Designing a nanobody against the flagellar protein FlgN

The target is flagellar protein FlgN from an unclassified Helicobacter: MLIKFLSDAISNLEELIKISNLDMQDIKEANHDAIFQRLESKNNAILMFDRNKDLARDAMLKLSKENPNKSIEEILNPEALMLIDKMRDGLKTLREINKNYAKSVVAVYEFYNSLLENIIPSQRDGYSNKLYSKVDLLRIEA

The starting nanobody, numbered sequentially along its chain, is: QVQLQESGGGLVQPGGSLRLSCAASGTDVSTSFLGWYRQAPGKERELVASISSSGSTNYAESVEGRFTISRDNVKNTLYLQMNSLKPEDTAMYYCRDYFEDSWGQGTQVTVSS

The two are predicted to dock like this:
């Protein structure tokens, strides 16, 4: 049922937002162990969110095939439309958290890179490249 | 914040082929409800093809067997391979991220002899 899949996806998204806010706080405080300890729960929330989105997608496509002259929006009942709007708002929230998290990681990297320039100038390029590569690998997609 | 840019449209003879691309930013093509839509002159937009996070595809009956949707997760790009094109495929083609409520600007496909 479409309502169940949308509701479950929103629950997964809310859990992901919760975890992402905790990660945001912990990166600012250099509590890297706490972030690593939540990785399994975060990955599970992502997987379940993606699964429930796919189930909702498939249900909406089935409805669209049953009503070929109507858009998906014209077919869906008001409750489903409200849940989709709620999901869209949650995705905007998660995207902003991820953007700020990435900024915090970059700021820490740039500070550390500046210290290297003042202490070990002859190795600056090597250290800078490694640090930038680590930031790129840690980037989280919205 | 979500940006979708279509390309690859053009003028082609009946029976010809085109490959449309949709470069995405601010959203992940691997996990979104992405699809290709088209709008012919004087008609409403219709869903042409979509792809799920697991790679499951869906096609409008009018294009089944002729069009193939795919994606490149590294380039974050959605594709539509259009073969055996017919004059009735003439339309503006859009990519859309449904859950982000985002549309591209569109790319024109014209099939004429």
């Amino acid at each position: 049922m479409l309502i169940k899949f949308l509701s479950d996806a929103i629950s997964n998204l809310e859990e992901l937002i919760k975890i992402s806010n905790l990660d945001m706080q912990d990166i600012k405080e250099a509590n890297h162990d706490a972030i690593f300890q939540r990785l399994e729960s975060k990955n599970n929330a992502i997987l379940m969110f993606d699964r429930n989105k796919d189930l909702a997608r498939d249900a909406m496509l089935k409805l669209s095939k049953e009503n070929p002259n109507k858009s998906i929006e014209e077919i869906l009942n008001p409750e489903a439309l409200m849940l989709i709007d709620k999901m869209r708002d949650g995705l905007k929230t998660l995207r902003e958290i991820n953007k700020n998290y990435a900024k915090s990681v970059v700021a820490v990297y740039e500070f550390y890179n500046s210290l290297l320039e003042n202490i070990i100038p002859s190795q600056r390029d090597g250290y800078s490249n490694k640090l930038y590569s680590k930031v790129d690998l840690l980037r989280i997609e919205a | 914040q979500v940006q979708l840019q279509e390309s690859g449209g053009g003028l082609v003879q009946p029976g010809g082929s085109l490959r449309l691309s949709c470069a995405a930013s601010g959203t992940d093509v691997s996990t979104s409800f992405l699809g290709w839509y088209r709008q012919a002159p004087g008609k409403e937009r219709e869903l042409v093809a979509s792809i799920s996070s697991s790679g499951s595809t869906n096609y409008a009956e009018s294009v089944e067997g002729r069009f193939t949707i795919s994606r490149d997760n590294v380039k974050n790009t959605l594709y539509l391979q259009m073969n055996s094109l017919k004059p009735e495929d003439t339309a503006m083609y859009y990519c859309r991220d449904y859950f982000e409520d985002s549309w591209g600007q569109g790319t024109q496909v014209t099939v004429s002899s």

All structures and binding effects here are computed predictions, not laboratory measurements.

The first mutant, Phe33Ser, gives a large predicted loss in binding. In the parent sequence, this CDR1 phenylalanine rests against target Arg57, Met60 and Leu61. With serine, the model cannot place the nanobody reliably, probably because a small polar side chain leaves that largely nonpolar patch uncovered. Phe33 stays.

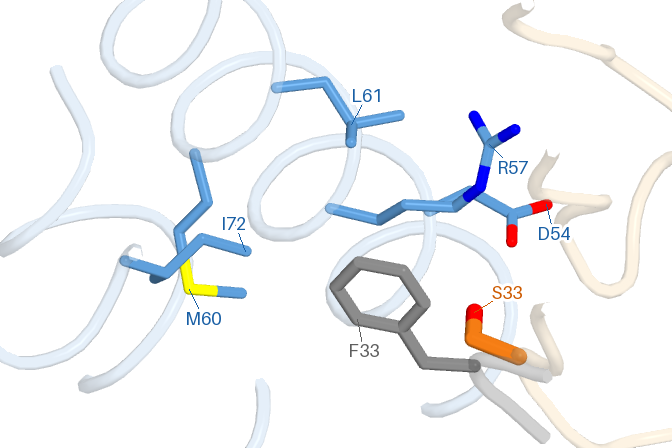
Phe33Ser is laid onto the parent's pose near target Arg57, Met60 and Leu61, with the old side chain gray, the new one orange and target residues blue. Throughout, dashed lines are the polar contacts of just the one model drawn; some don't hold up in repeat predictions, and the text doesn't count them.

Phe99Thr/Glu100Gly, in CDR3, also brings a large predicted loss and is dropped. Phe99 lies against target Lys53, Met60 and Met87, while Glu100 touches target Leu91 and forms a salt bridge with Arg95. The mutant has no dependable pose, and losing either the ring or the charge could be responsible.

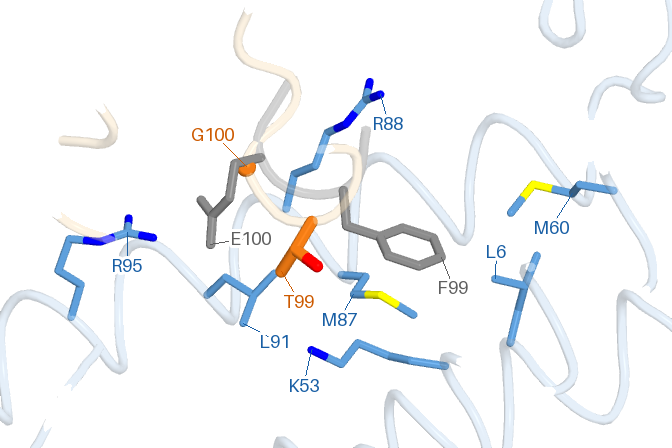
Phe99Thr/Glu100Gly is overlaid on the parent's pose beside target Met60, Met87 and Arg95.

Asn58Tyr produces a predicted gain. The CDR2 asparagine contacts target Leu61, and tyrosine keeps that contact while reaching Lys65. The ring plausibly offers more surface to both the leucine and the lysine's hydrocarbon stem. This mutant becomes the parent sequence.

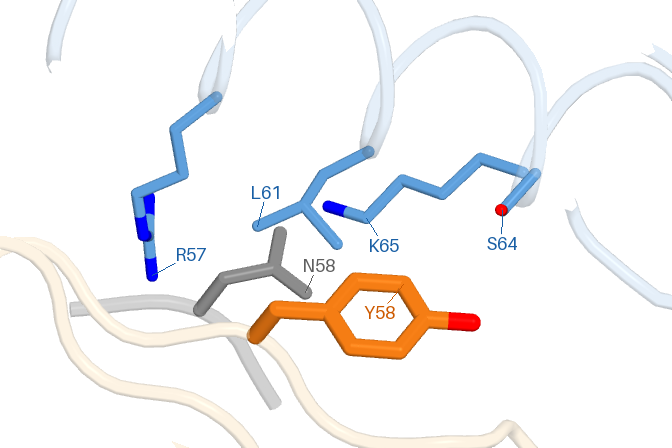
Asn58Tyr is shown with target Leu61 and Lys65.

With Asp28Thr/Ser32Asn in CDR1, the prediction is a further gain. Neither old side chain holds a steady contact. Thr28 only grazes target Asn98, but Asn32 lies against target Lys53 and hydrogen bonds to Asp50, Lys53 and Asp54. Binder Ser53 also bonds to target Asp50, which binder Thr31 leaves. An amide both donates and accepts hydrogen bonds, which suits this mixed-charge patch, though its contribution is not isolated. Both replacements enter the parent sequence.

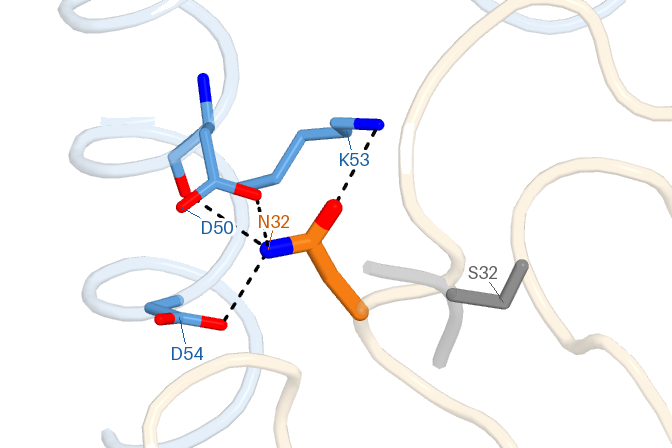
Ser32Asn is shown among target Asp50, Lys53 and Asp54.

For Thr28Ser/Ser52Lys, a large loss is predicted, and the parent sequence stands. Thr28 has little contact to lose, whereas Ser52 in CDR2 sits against target Arg57. No reliable complex emerges. A long, positive lysine may crowd and repel the arginine.

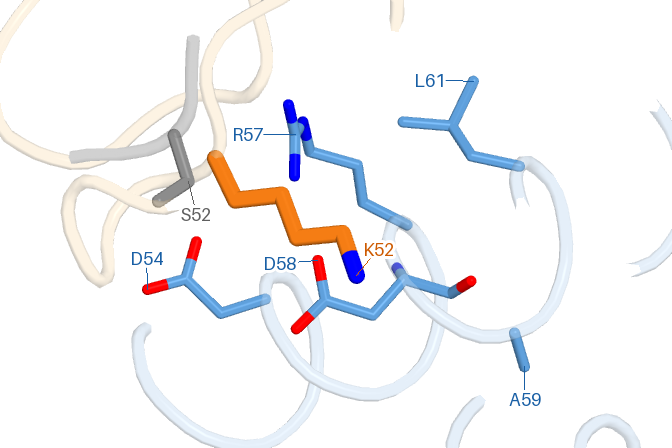
Ser52Lys is overlaid on the parent's pose near target Asp54 and Arg57.

Tyr98Phe/Phe99Trp/Asp101Gly yields a predicted gain. Phe98 gives up the tyrosine's hydrogen bond to target Glu73, keeps Met60, Ile84 and a backbone bond to Arg88, and adds Ile72. Trp99 retains target Lys53, Met60 and Met87 and extends to Leu6, Ile84 and Leu91. Gly101 forfeits a salt bridge with target Arg88.

Elsewhere, binder Asn32 trades its bonds to target Asp50 and the Lys53 side chain for backbone-mediated bonds with Lys53 and Arg57, and framework Glu44 meets target Glu74. Fuller coverage of the hydrophobic surface may outweigh the lost polar contacts, but no single replacement can be credited. All three join the parent sequence.

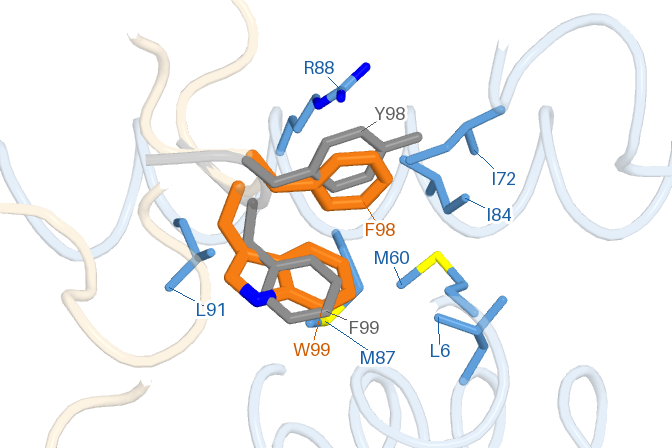
Tyr98Phe and Phe99Trp are shown with target Leu6, Met60, Ile72, Ile84, Met87 and Leu91.

Thr27Glu leads to a large predicted loss and is set aside. The CDR1 threonine has no steady partner, while glutamate touches target Lys99. Binder Glu100 gains a salt bridge with target Arg95, and binder Asn32 loses its bond to the target Lys53 backbone. These modest shifts do not explain so large a drop.

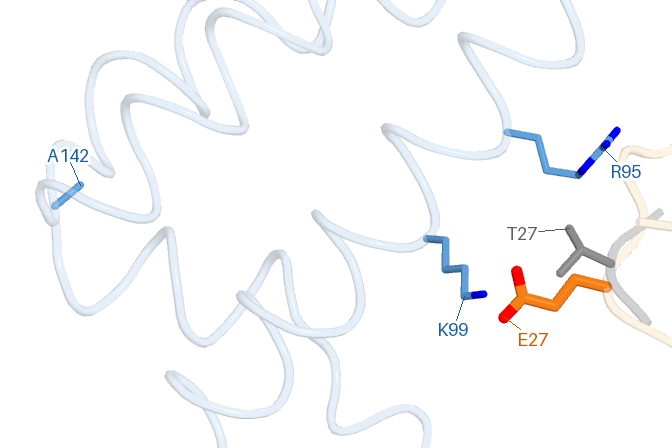
Thr27Glu is shown near target Arg95 and Lys99.

Tyr58Gly/Phe98Leu/Gly101Asp is rejected with a large predicted loss. Gly58 loses target Lys65 and only brushes Arg57 and Leu61. Leu98 keeps target Met60 and the backbone bond to Arg88 but loses Ile72 and Ile84, while Asp101 touches Arg88 without a salt bridge. Binder Ser50 and Ser53 gain hydrogen bonds as Asn32 sheds its own. Removing two aromatic rings probably costs more than the new bonds repay.

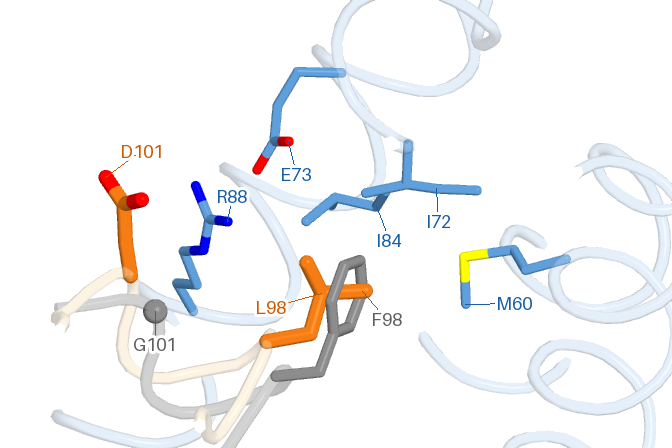
Phe98Leu and Gly101Asp are shown with target Met60, Ile72, Ile84 and Arg88.

Phe33Leu/Tyr58Asn carries a large predicted loss, with no trustworthy pose, and is discarded. Both parent rings contact target Leu61. Asparagine at 58 was compatible with a modelled complex in the starting design, so suspicion falls on Leu33, which is hydrophobic but may not match the ring's coverage of target Arg57, Met60 and Leu61.

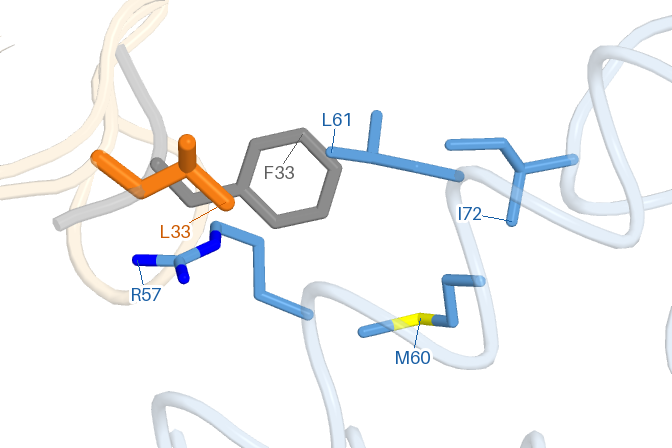
Phe33Leu is overlaid on the parent's pose beside target Arg57, Met60 and Leu61.

The prediction for Thr28Met/Ser52Asp/Phe98Tyr is a large loss, leaving the parent sequence unchanged. Thr28 only skims target Glu141, and tyrosine at 98 was accommodated earlier. Aspartate at 52 might be expected to pair with target Arg57, yet no convincing complex forms. Nearby target Asp54 may repel it, though the other replacements could contribute.

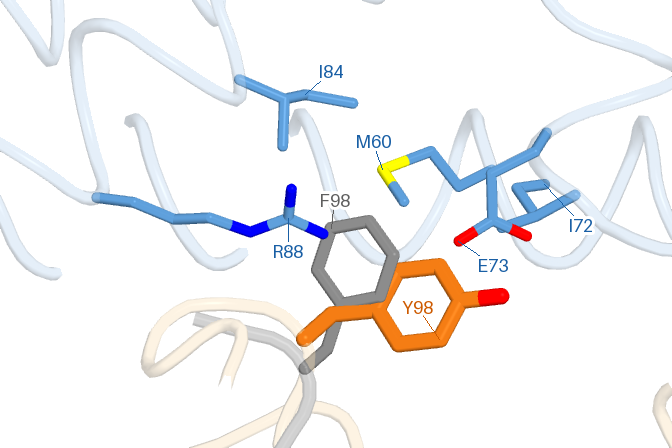
Phe98Tyr is shown with target Met60, Ile72, Glu73 and Ile84.

A large predicted loss follows Tyr58Ser/Trp99Lys, which is not kept. Serine removes the ring against target Leu61 and Lys65, and lysine puts a charge where tryptophan covers target Leu6, Met60, Ile84, Met87 and Leu91. Burying that charge is probably costly, and the model finds no reliable placement.

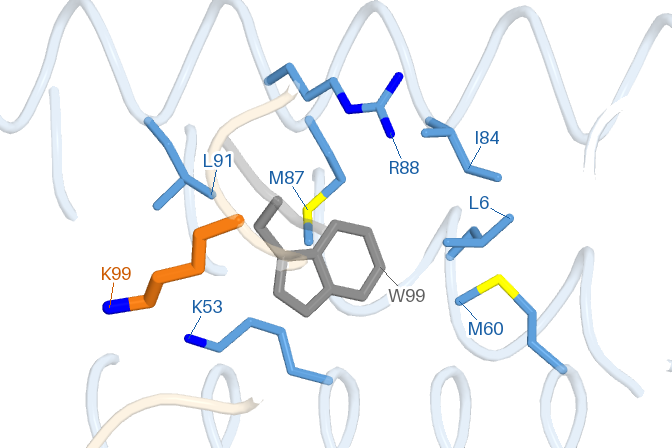
Trp99Lys is overlaid on the parent's pose among target Leu6, Met60, Ile84, Met87 and Leu91.

Val29Met/Asn32Lys/Phe98Gln is dropped after a large predicted loss. Val29 has no steady contact, and the mutant's pose is unresolved. Lysine at 32 would bring positive charge near target Lys53 and Arg57, while glutamine at 98 would set a polar group against target Met60, Ile72 and Ile84. Either mismatch could matter.

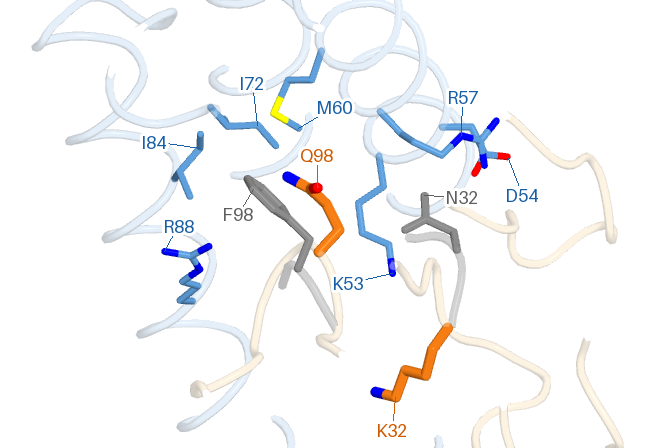
Asn32Lys and Phe98Gln are overlaid on the parent's pose near target Lys53, Arg57, Met60 and Ile84.

Thr27Asp/Ser50Arg/Ser52Ala likewise incurs a large predicted loss and is discarded. In the parent sequence, Thr27 lacks a steady partner, Ser50 grazes target Leu61 and Ser52 meets target Arg57. A bulky arginine at 50 may crowd and repel Arg57, but without a credible pose the cause stays uncertain.

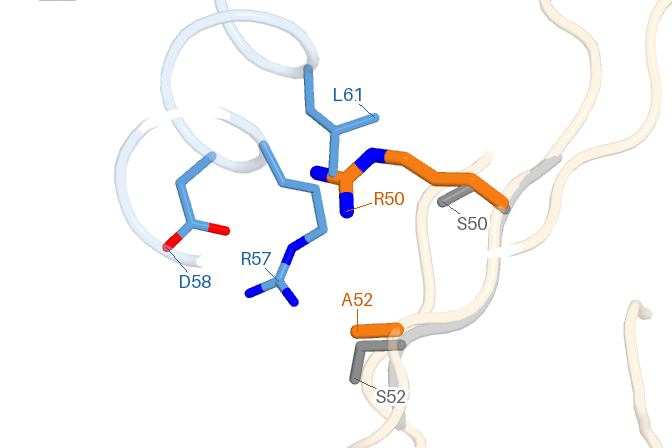
Ser50Arg and Ser52Ala are overlaid on the parent's pose near target Arg57 and Leu61.

Asn32Asp/Tyr59Ser/Phe98Tyr shows a large predicted loss and is not adopted. Asp32 keeps the backbone bond to target Arg57 but loses the bonds to Lys53 and Asp54, whose negative charge it now faces. Ser59 loses a faint contact with target Lys65, while Tyr98 preserves the phenylalanine's contacts. Binder Ser50 gains a bond to target Arg57, but binder Trp99 and Glu44 lose target Leu91 and Glu74, respectively. Repulsion at position 32 is a plausible cause.

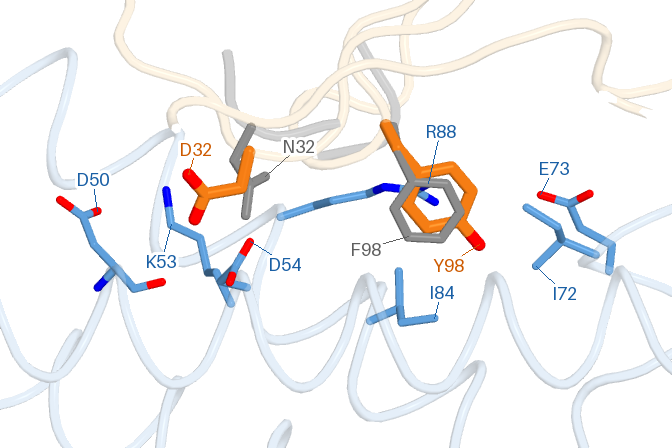
Asn32Asp and Phe98Tyr are shown with target Lys53, Asp54, Ile72 and Ile84.

With Tyr58Arg/Phe98Tyr comes a large predicted loss and no settled pose, so the parent sequence remains. Tyrosine at 98 keeps the hydrophobic contacts in other models, which points toward Arg58. It would exchange the ring on target Leu61 for a positive charge near Lys65.

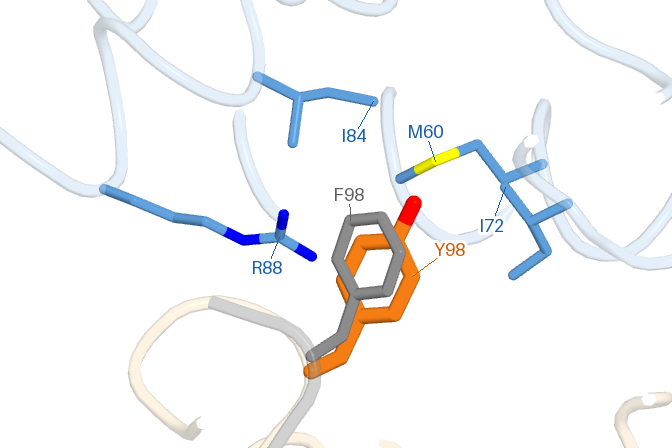
Phe98Tyr is overlaid on the parent's pose beside target Met60, Ile72 and Ile84.

Asn32Glu/Phe33Val results in a large predicted loss and is rejected. The pose is uncertain, but glutamate would put negative charge near target Asp54, and valine is probably too short to span target Arg57, Met60 and Leu61 as phenylalanine does.

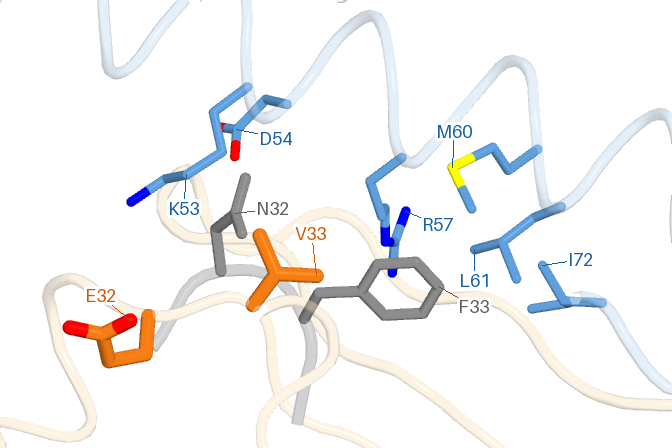
Asn32Glu/Phe33Val is overlaid on the parent's pose near target Asp54, Arg57, Met60 and Leu61.

Ser50Thr/Ser52Glu gives a large predicted loss and is not retained. Both replacements enlarge serines that lie near target Leu61 and Arg57, and no dependable complex is found. Tight space or repulsion between Glu52 and target Asp54 may be responsible.

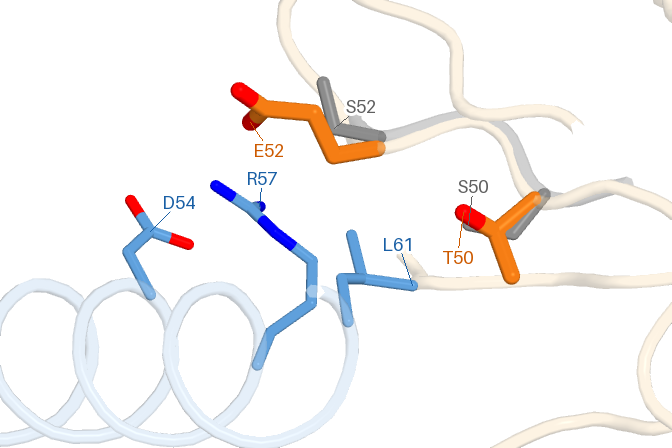
Ser50Thr/Ser52Glu is overlaid on the parent's pose near target Asp54, Arg57 and Leu61.

The best design carries Asp28Thr/Ser32Asn/Asn58Tyr/Tyr98Phe/Phe99Trp/Asp101Gly, with a confidently modelled interface and a large predicted gain over the start: QVQLQESGGGLVQPGGSLRLSCAASGTTVSTNFLGWYRQAPGKERELVASISSSGSTYYAESVEGRFTISRDNVKNTLYLQMNSLKPEDTAMYYCRDFWEGSWGQGTQVTVSS

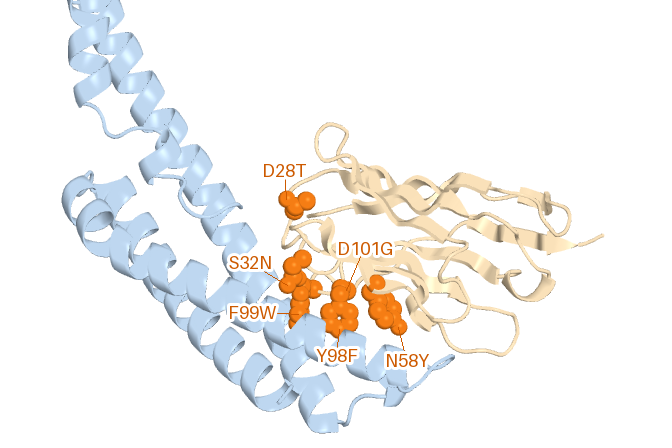
The final complex shows the target in pale blue and the nanobody in pale orange, with side chains that differ from the start as orange spheres.

The predictions favor aromatic side chains over FlgN's helical hydrophobic surface: binder Phe33 on target Arg57, Met60 and Leu61, Tyr58 on Leu61 and Lys65, Phe98 on Met60, Ile72 and Ile84, and Trp99 across Leu6, Met60, Ile84, Met87 and Leu91. Only positions 33 and 58 are supported by single replacements.

At the polar edge, they favor a neutral amide at binder position 32, beside target Lys53 and Asp54, and small serines at 50 and 52. Binder Glu64 and Arg96 form modelled salt bridges with target Lys65 and Glu73, respectively, though neither is varied. The predictions argue against shrinking the aromatic residues, placing glutamate at 27, or introducing charge at 32, 50, 52, 58 or 99, although that last group is tested only in combinations.